# Design review: a minibinder against a TfoX N-terminal domain-containing protein

The target is a TfoX N-terminal domain-containing protein from Alphaproteobacteria.

Target sequence: MSEQYKAATALADHYIDQLSDWATVTRCPLFGASALYRGDHIFGMAWHGSLYFKVDDKTRKDYEAANSQTVGHTAGAATDHSLKTYMEVPADVIEDDGKLHEWAETAYLAAVKGGQ

Starting binder: KSARNFLFFIIYILNDDENYDYLLELLEKPDLTDDEIVEILRRAFQGNDPTEFKKNYDFLKDEISEYADDDPEGKRILKVFERFFDDRQRRAQ

This is the structural model for those sequences.
Amino acid sequence: MSEQYKAATALADHYIDQLSDWATVTRCPLFGASALYRGDHIFGMAWHGSLYFKVDDKTRKDYEAANSQTVGHTAGAATDHSLKTYMEVPADVIEDDGKLHEWAETAYLAAVKGGQ
Amino acid sequence: KSARNFLFFIIYILNDDENYDYLLELLEKPDLTDDEIVEILRRAFQGNDPTEFKKNYDFLKDEISEYADDDPEGKRILKVFERFFDDRQRRAQ
Repeated sequence: MSEQYKAATALADHYIDQLSDWATVTRCPLFGASALYRGDHIFGMAWHGSLYFKVDDKTRKDYEAANSQTVGHTAGAATDHSLKTYMEVPADVIEDDGKLHEWAETAYLAAVKGGQ
Repeated sequence: KSARNFLFFIIYILNDDENYDYLLELLEKPDLTDDEIVEILRRAFQGNDPTEFKKNYDFLKDEISEYADDDPEGKRILKVFERFFDDRQRRAQ
């Protein structure tokens, strides 16, 4: 098991605990990341020290206003290899349980809608 | 926007340092073949148990499907991905 995968798992377990008052969250390995599920819906992932949540057309602007990047974004890359439907949760949101629960709820609702 | 960006994402998240350059070279070919797509998928899903495989397949299929509607390569990648899933499910029985 790679050191990167172990780190992603530990980070996921931390957020699962932090989110426990909002919902029961489970994890599933997604290659080198740890995918976060509520029920049957993936709504986030932990990867390379960061937390990412599902976005839709309604919520993307809030992540962009915080200068959040898409998961897999590589600065200076010739080609954009990132996945546009998941964006990094800002530090000020992570540090405030109420905000984290609100943003997690919007990510979950985006996942239920099928990511439109 | 192109369906190949999805495959680039997979190899990047896979984080297989030993094979990354090789897989990247495959994805940069103008004539990426179905067998090369299968090779990438096989490496990406190698460590998944059947429950993990199903969850990850469903996730990735939904993400790929947004690229398939107006992109012949996206339709091809989705078809290869569906065949890959079906073949692996038969072998898991």

Every structure here is predicted and every binding outcome is inferred from those predictions, with nothing measured.

## The margins of the interface

The Glu66His variant is predicted to associate with the target about as readily as the parent, meaning the best design so far. The binder's Glu66, in helix 4, only grazes target Thr85, and histidine makes no steady contact, so little seems at stake. The parent stays.

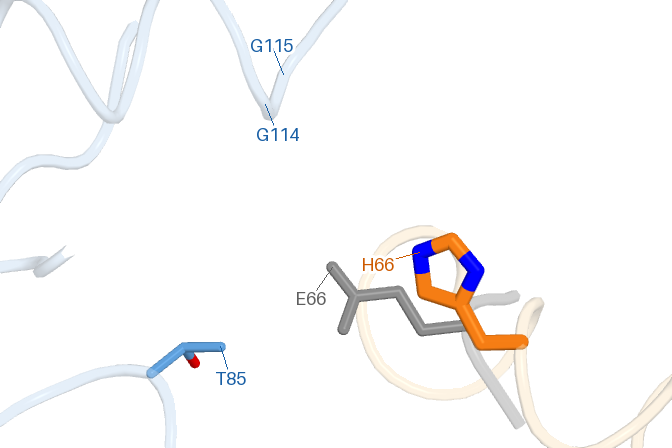
Glu66His near target Thr85, with the old side chain gray, the new one orange and target residues blue. Here and below, any dashes link polar atoms that lie close in one sampled model; the text goes by what most predictions agree on, which may be fewer bonds.

In terms of predicted binding, Asn48Trp is a step backward and is dropped. The loop asparagine brushes target Pro29, while tryptophan lies against target Leu30 and Phe31. However, the binder's Tyr12 leaves target Trp47 and Gly72, so the added bulk may disturb the fit elsewhere.

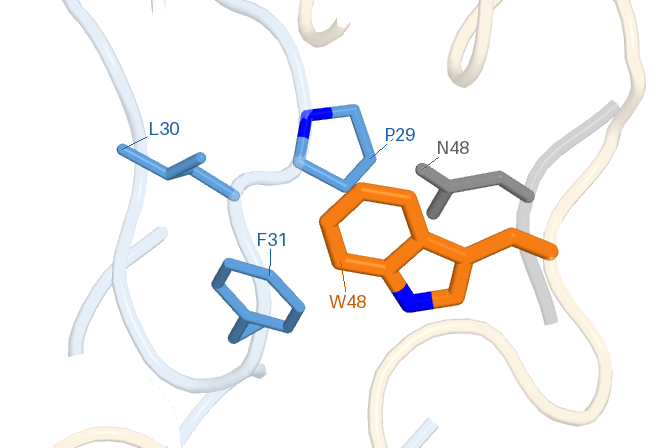
Asn48Trp with target Pro29, Leu30 and Phe31.

## Helix 1 and its neighbours

Computed affinity following Asn5Asp turns out about unchanged, and the edit is not kept. Asparagine in helix 1 hydrogen-bonds to the backbone of target Asp80, whereas aspartate bonds to target His81. One polar contact appears to substitute for the other.

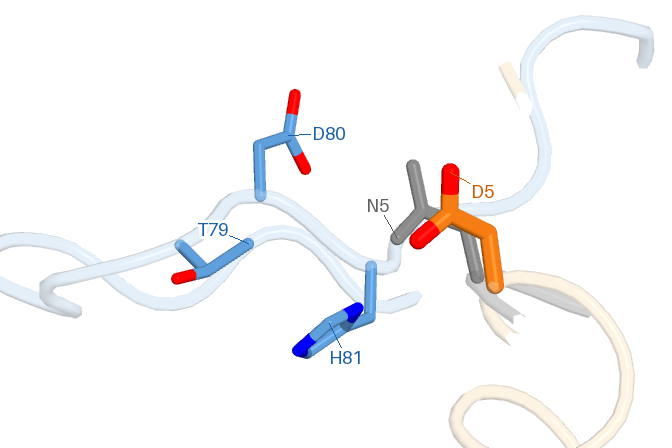
Asn5Asp with target Thr79, Asp80 and His81.

The expected effect of Phe8Tyr, Phe9Val, Ala44Ile and Asp58Arg together is stronger binding, and this variant becomes the parent. Tyr8 retains the contact with target His81, while the smaller Val9 keeps target Leu83 and exchanges Val71 for Ser82. Ile44, in helix 3, only skims target Phe31, which alanine rested against. Arg58, in helix 4, just reaches target Asp40, a complementary charge, where aspartate had no steady partner. The pose shifts, and no single edit can be credited.

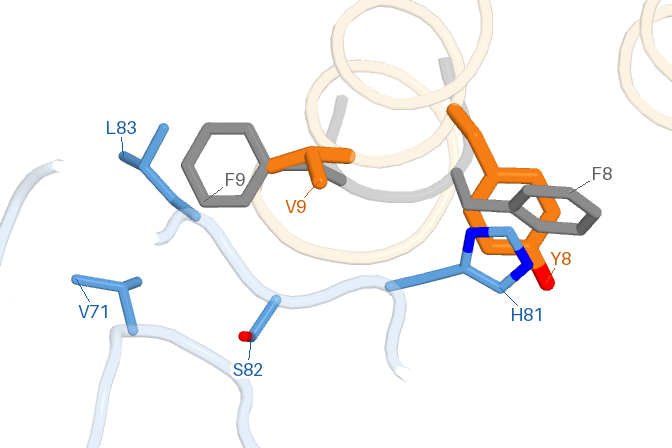
Phe9Val and Phe8Tyr with target Val71, His81, Ser82 and Leu83.

With Tyr8His, Ile10Leu, Asp16Gln and Glu63Pro, modelled binding deteriorates sharply, so the parent stands. His8 lets go of target His81, while Leu10 adds target Leu83 to its Phe31 contact. In the loop, Gln16 loses aspartate's hydrogen bonds to target Trp47 and His48. Pro63 gives up the salt bridge to target Lys54 and the hydrogen bond to Thr85, and proline may also distort helix 4. The pose moves, and any of these changes could contribute.

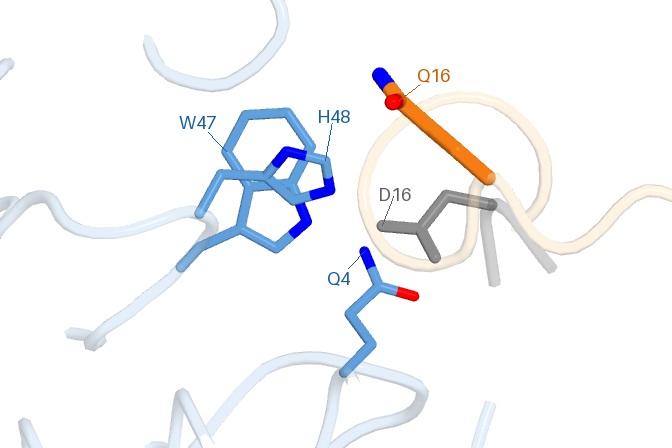
Asp16Gln with target Gln4, Trp47 and His48.

The Asp17Asn variant's predicted affinity is roughly maintained, and the parent is retained. The loop aspartate touches target Ser2, while asparagine has no lasting partner, suggesting that this contact is dispensable.

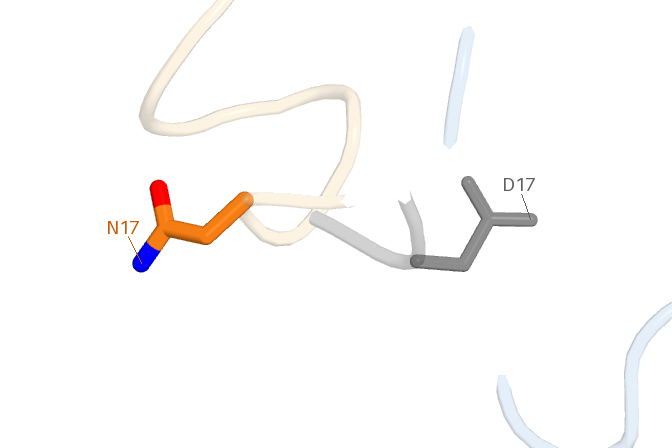
Asp17Asn, with the old binder laid onto the new pose and no target residue near enough to draw.

The variant carrying Ile10Leu alone is predicted to associate less readily than the parent and is set aside. Leucine again reaches target Leu83 as well as Phe31, but the binder's Asn5 and Tyr8 lose contacts with target His81, and its Phe6 leaves target Leu83. The different branching may reseat the start of helix 1.

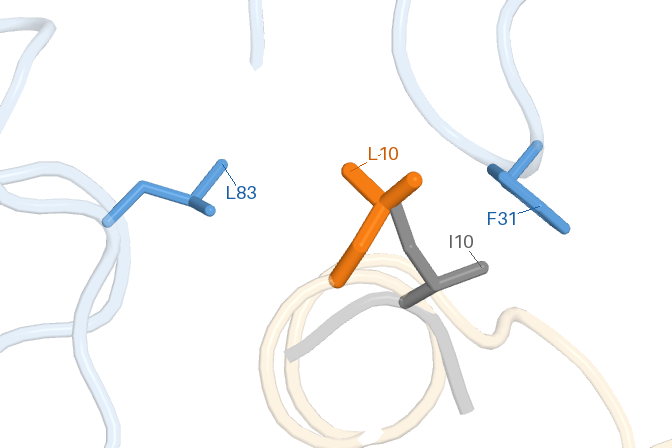
Ile10Leu with target Phe31 and Leu83.

## Contacts along helices 1 and 4

For modelled binding, Lys55Leu is a step backward and is not adopted. Both side chains lie against target Cys28 and Tyr37, and Leu55 adds a backbone hydrogen bond to the latter. Elsewhere, the binder's Asn56 leaves target Leu30, and hydrogen bonds to target His81 and His48 disappear. The local contacts do not explain the decline.

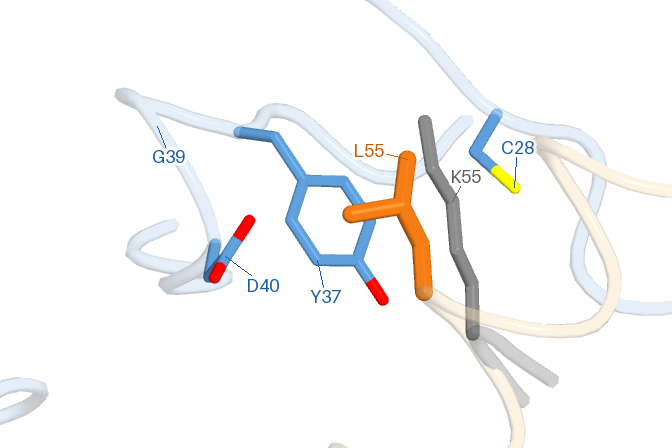
Lys55Leu with target Cys28, Tyr37, Gly39 and Asp40.

Predicted affinity following Phe6Val turns out higher, making this variant the parent. Valine still meets target Leu83, while the binder's Asn5 settles against target His81 and bonds to the Ser82 backbone. The binder's Tyr12 also regains target Trp47. A smaller hydrophobic side chain plausibly lets helix 1 sit better, despite some polar contacts lost elsewhere.

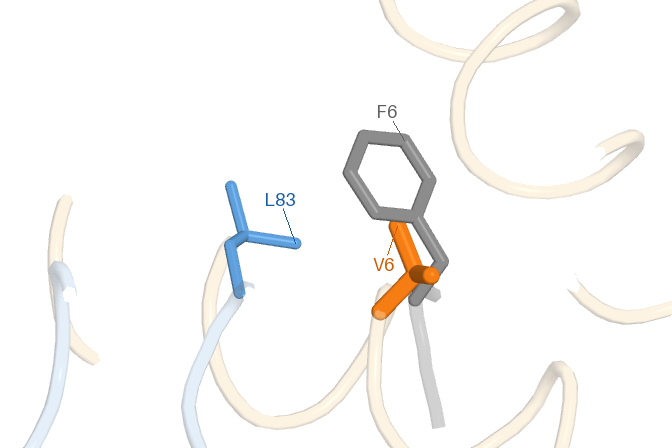
Phe6Val with target Leu83.

The expected effect of Glu63Asp is much weaker binding, and glutamate stays. Glutamate forms a salt bridge with target Lys54 and both touches and hydrogen-bonds to Thr85, whereas aspartate merely grazes target Leu83. The charge is the same, so the missing methylene probably leaves the carboxylate short of its partners.

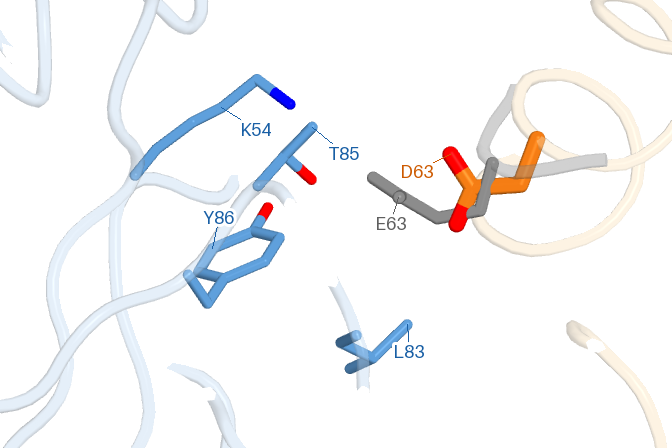
Glu63Asp with target Lys54, Leu83, Thr85 and Tyr86.

Under Val6Ala, Tyr8Phe, Glu52Gly and Phe59Met, computed binding deteriorates greatly, and the variant is discarded. Ala6 loses target Leu83, Phe8 keeps His81, and Gly52 retains only a trace of the contact with target Cys28 and Pro29. Phe59 sits among target Leu30, Ile42, Met45 and Tyr86; methionine keeps only Leu30 of these and adds Leu83. The binder's Glu63 also loses its salt bridge. Reduced packing is a plausible cause, though no edit is isolated.

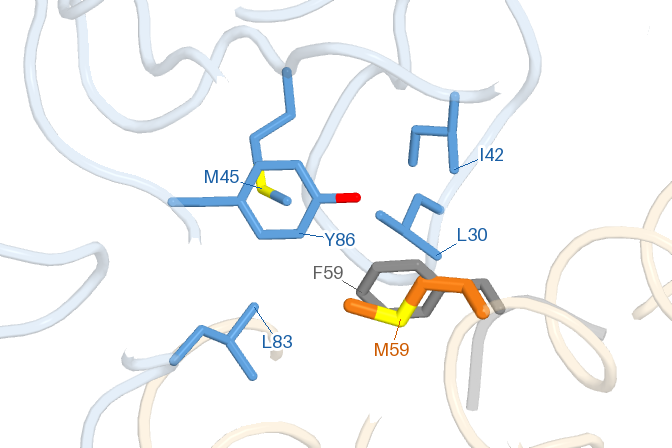
Phe59Met with target Leu30, Ile42, Met45, Leu83 and Tyr86.

Combining Tyr12Phe, Ile13Asn, Ile44Asp and Glu52Leu decreases predicted affinity steeply, so none is carried forward. Phe12 holds target Trp47 and Gly72 but loses Thr74. Asn13 hydrogen-bonds to target Gln4 and stays by Gly32, abandoning isoleucine's contacts with Ala33, Trp47 and Val71. Asp44 puts a charge against target Phe31, and Leu52 keeps target Pro29 without Cys28. Polar groups on these hydrophobic surfaces may be costly to bury.

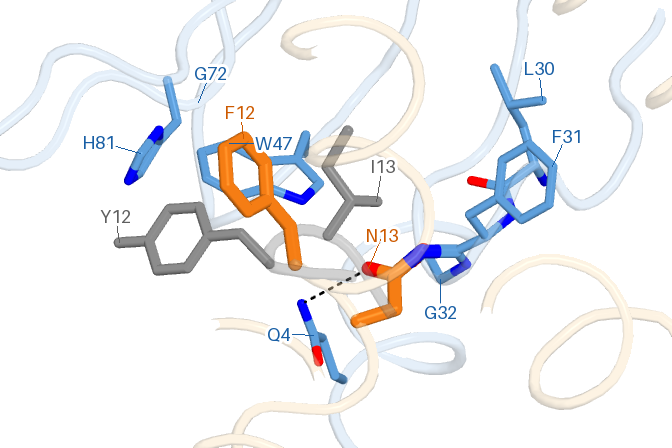
Ile13Asn and Tyr12Phe with target Gln4, Gly32, Trp47 and Gly72.

The variant with Val9Phe, Lys55Pro, Phe59Leu and Glu63Leu is predicted to associate far less readily than the parent, which stays. In a shifted pose, Phe9 gains target Met45 but leaves His81 and Ser82. Pro55 hardly reaches target Cys28 and Tyr37, Leu59 loses target Met45 and Tyr86, and Leu63 cannot pair with target Lys54. Helix 4 loses hold at several points, so the result says little about position 9.

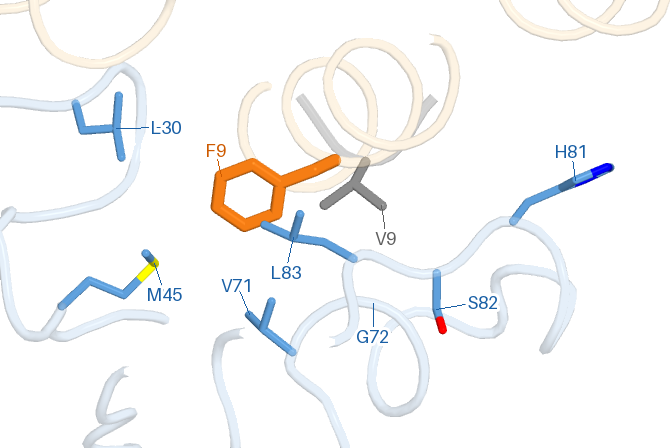
Val9Phe with target Met45, Val71, His81, Ser82 and Leu83.

In predicted binding, the combination of Leu14Tyr, Lys55Glu, Phe59Tyr and Glu63Met is a large step backward and is rejected. The model cannot place this binder reliably, so its new contacts are unknown. In the parent, Leu14 only brushes target Phe31 and Gly32, while the other edited residues hold helix 4 against the target. Losing the Glu63 carboxylate is one possible contributor.

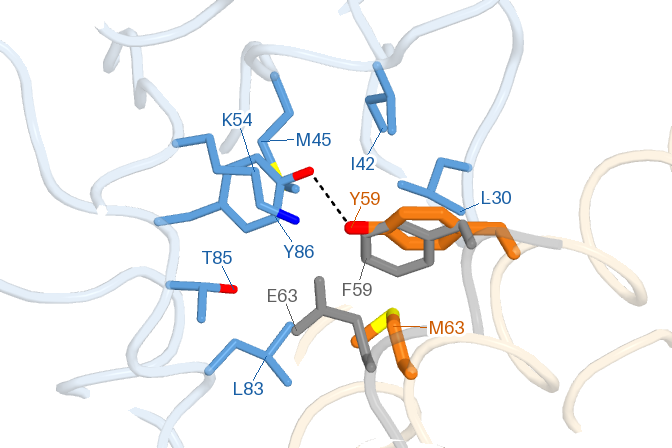
Phe59Tyr and Glu63Met with target Leu30, Ile42, Met45, Lys54, Thr85 and Tyr86.

## Around target Trp47 and Pro29

Modelled affinity following Ile13Tyr turns out essentially unchanged, and isoleucine remains. Tyrosine keeps target Trp47, exchanges Gly32, Ala33 and Val71 for Gly72 and His81, and makes hydrogen bonds involving Trp47 and Gly72. The binder's Tyr12 loses those last two partners, so the gains and losses may cancel.

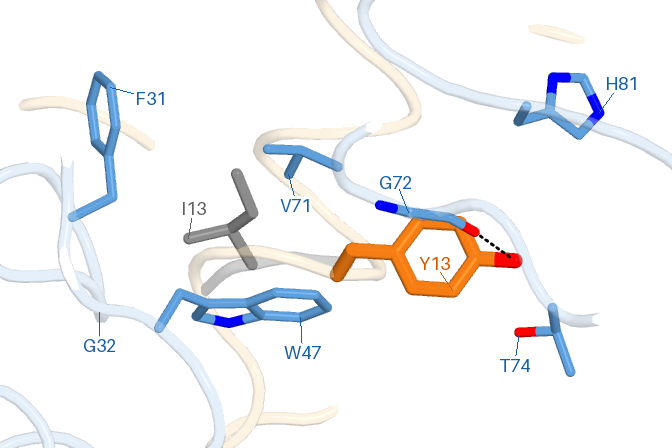
Ile13Tyr with target Trp47, Val71, Gly72 and His81.

The likely effect of Asn5Ser, Ile13Phe, Ile44Trp and Asn56Trp, as computed, is much weaker binding, and the parent is kept. Ser5 loses the hydrogen bonds to target His81 and Ser82. Phe13 spreads onto target Leu30, Phe31 and Met45, Trp44 stays on Phe31, and Trp56 preserves the bond to the target's Pro29 backbone while also resting on that residue. Lost polar anchoring or crowding by the rings could be responsible, but the contacts do not settle it.

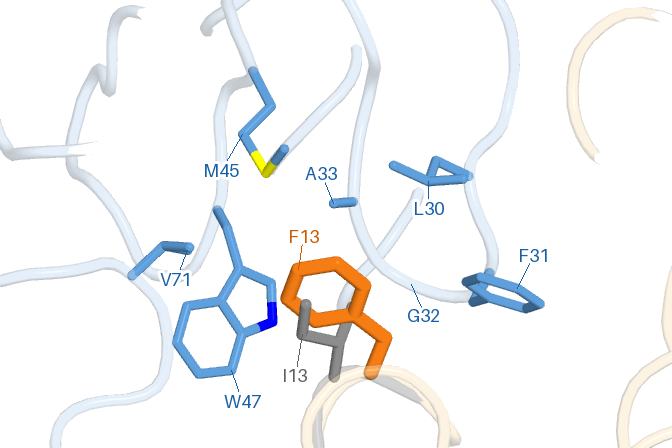
Ile13Phe with target Leu30, Phe31, Gly32, Met45, Trp47 and Val71.

With Glu52Val, predicted binding persists about unchanged, and the edit is not taken up. Valine rests on target Cys28 and Pro29 just as glutamate does, suggesting that this helix 4 position contributes through its carbon atoms more than its charge.

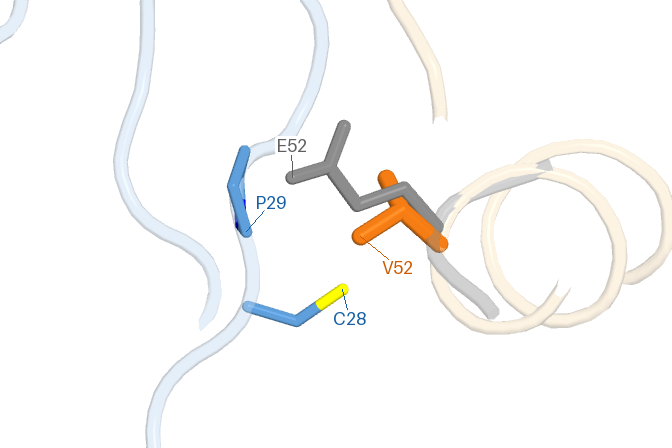
Glu52Val with target Cys28 and Pro29.

## The design and its interface

The best design overall carries Phe6Val, Phe8Tyr, Phe9Val, Ala44Ile and Asp58Arg. It is predicted to bind better than the starting binder, with a confidently modelled interface.

Final binder: KSARNVLYVIIYILNDDENYDYLLELLEKPDLTDDEIVEILRRIFQGNDPTEFKKNYRFLKDEISEYADDDPEGKRILKVFERFFDDRQRRAQ

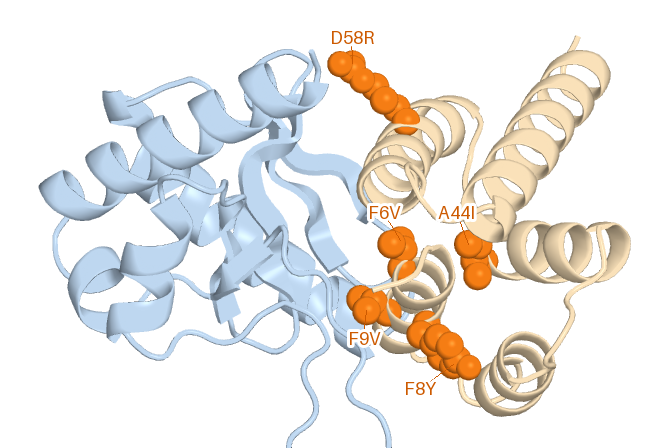
The final complex, with the target pale blue, the binder pale orange and side chains that differ from the start as orange spheres.

On helix 4, the predictions most clearly favor glutamate at binder position 63, long enough to reach target Lys54 and Thr85. They also favor keeping Lys55 against target Cys28 and Tyr37, and Phe59 in the hydrophobic patch of target Leu30, Ile42, Met45 and Tyr86, although Phe59 is never edited alone. The binder's Asn56 and Arg58 supply hydrogen bonds to the target backbone at Pro29 and Asp40.

On helix 1, the predictions favor valine over phenylalanine at position 6, against target Leu83, and a hydrogen-bonding residue at position 5 near target His81. The binder's Tyr8 and Val9 also meet that histidine, though their benefit is seen only within a combined variant. Target Trp47 is covered by Tyr12 and by isoleucine or tyrosine at position 13, while target Phe31 takes the hydrophobic Ile10, Ile44 and Phe45.

Binder positions 17, 52 and 66 tolerate the single edits tried. The predictions argue against shortening Glu63, leucine at 10 or 55, and tryptophan at 48. More tentatively, they discourage prolines in helix 4 and polar replacements for Ile13 and Ile44. New local contacts deserve caution when they come at the expense of the fit elsewhere.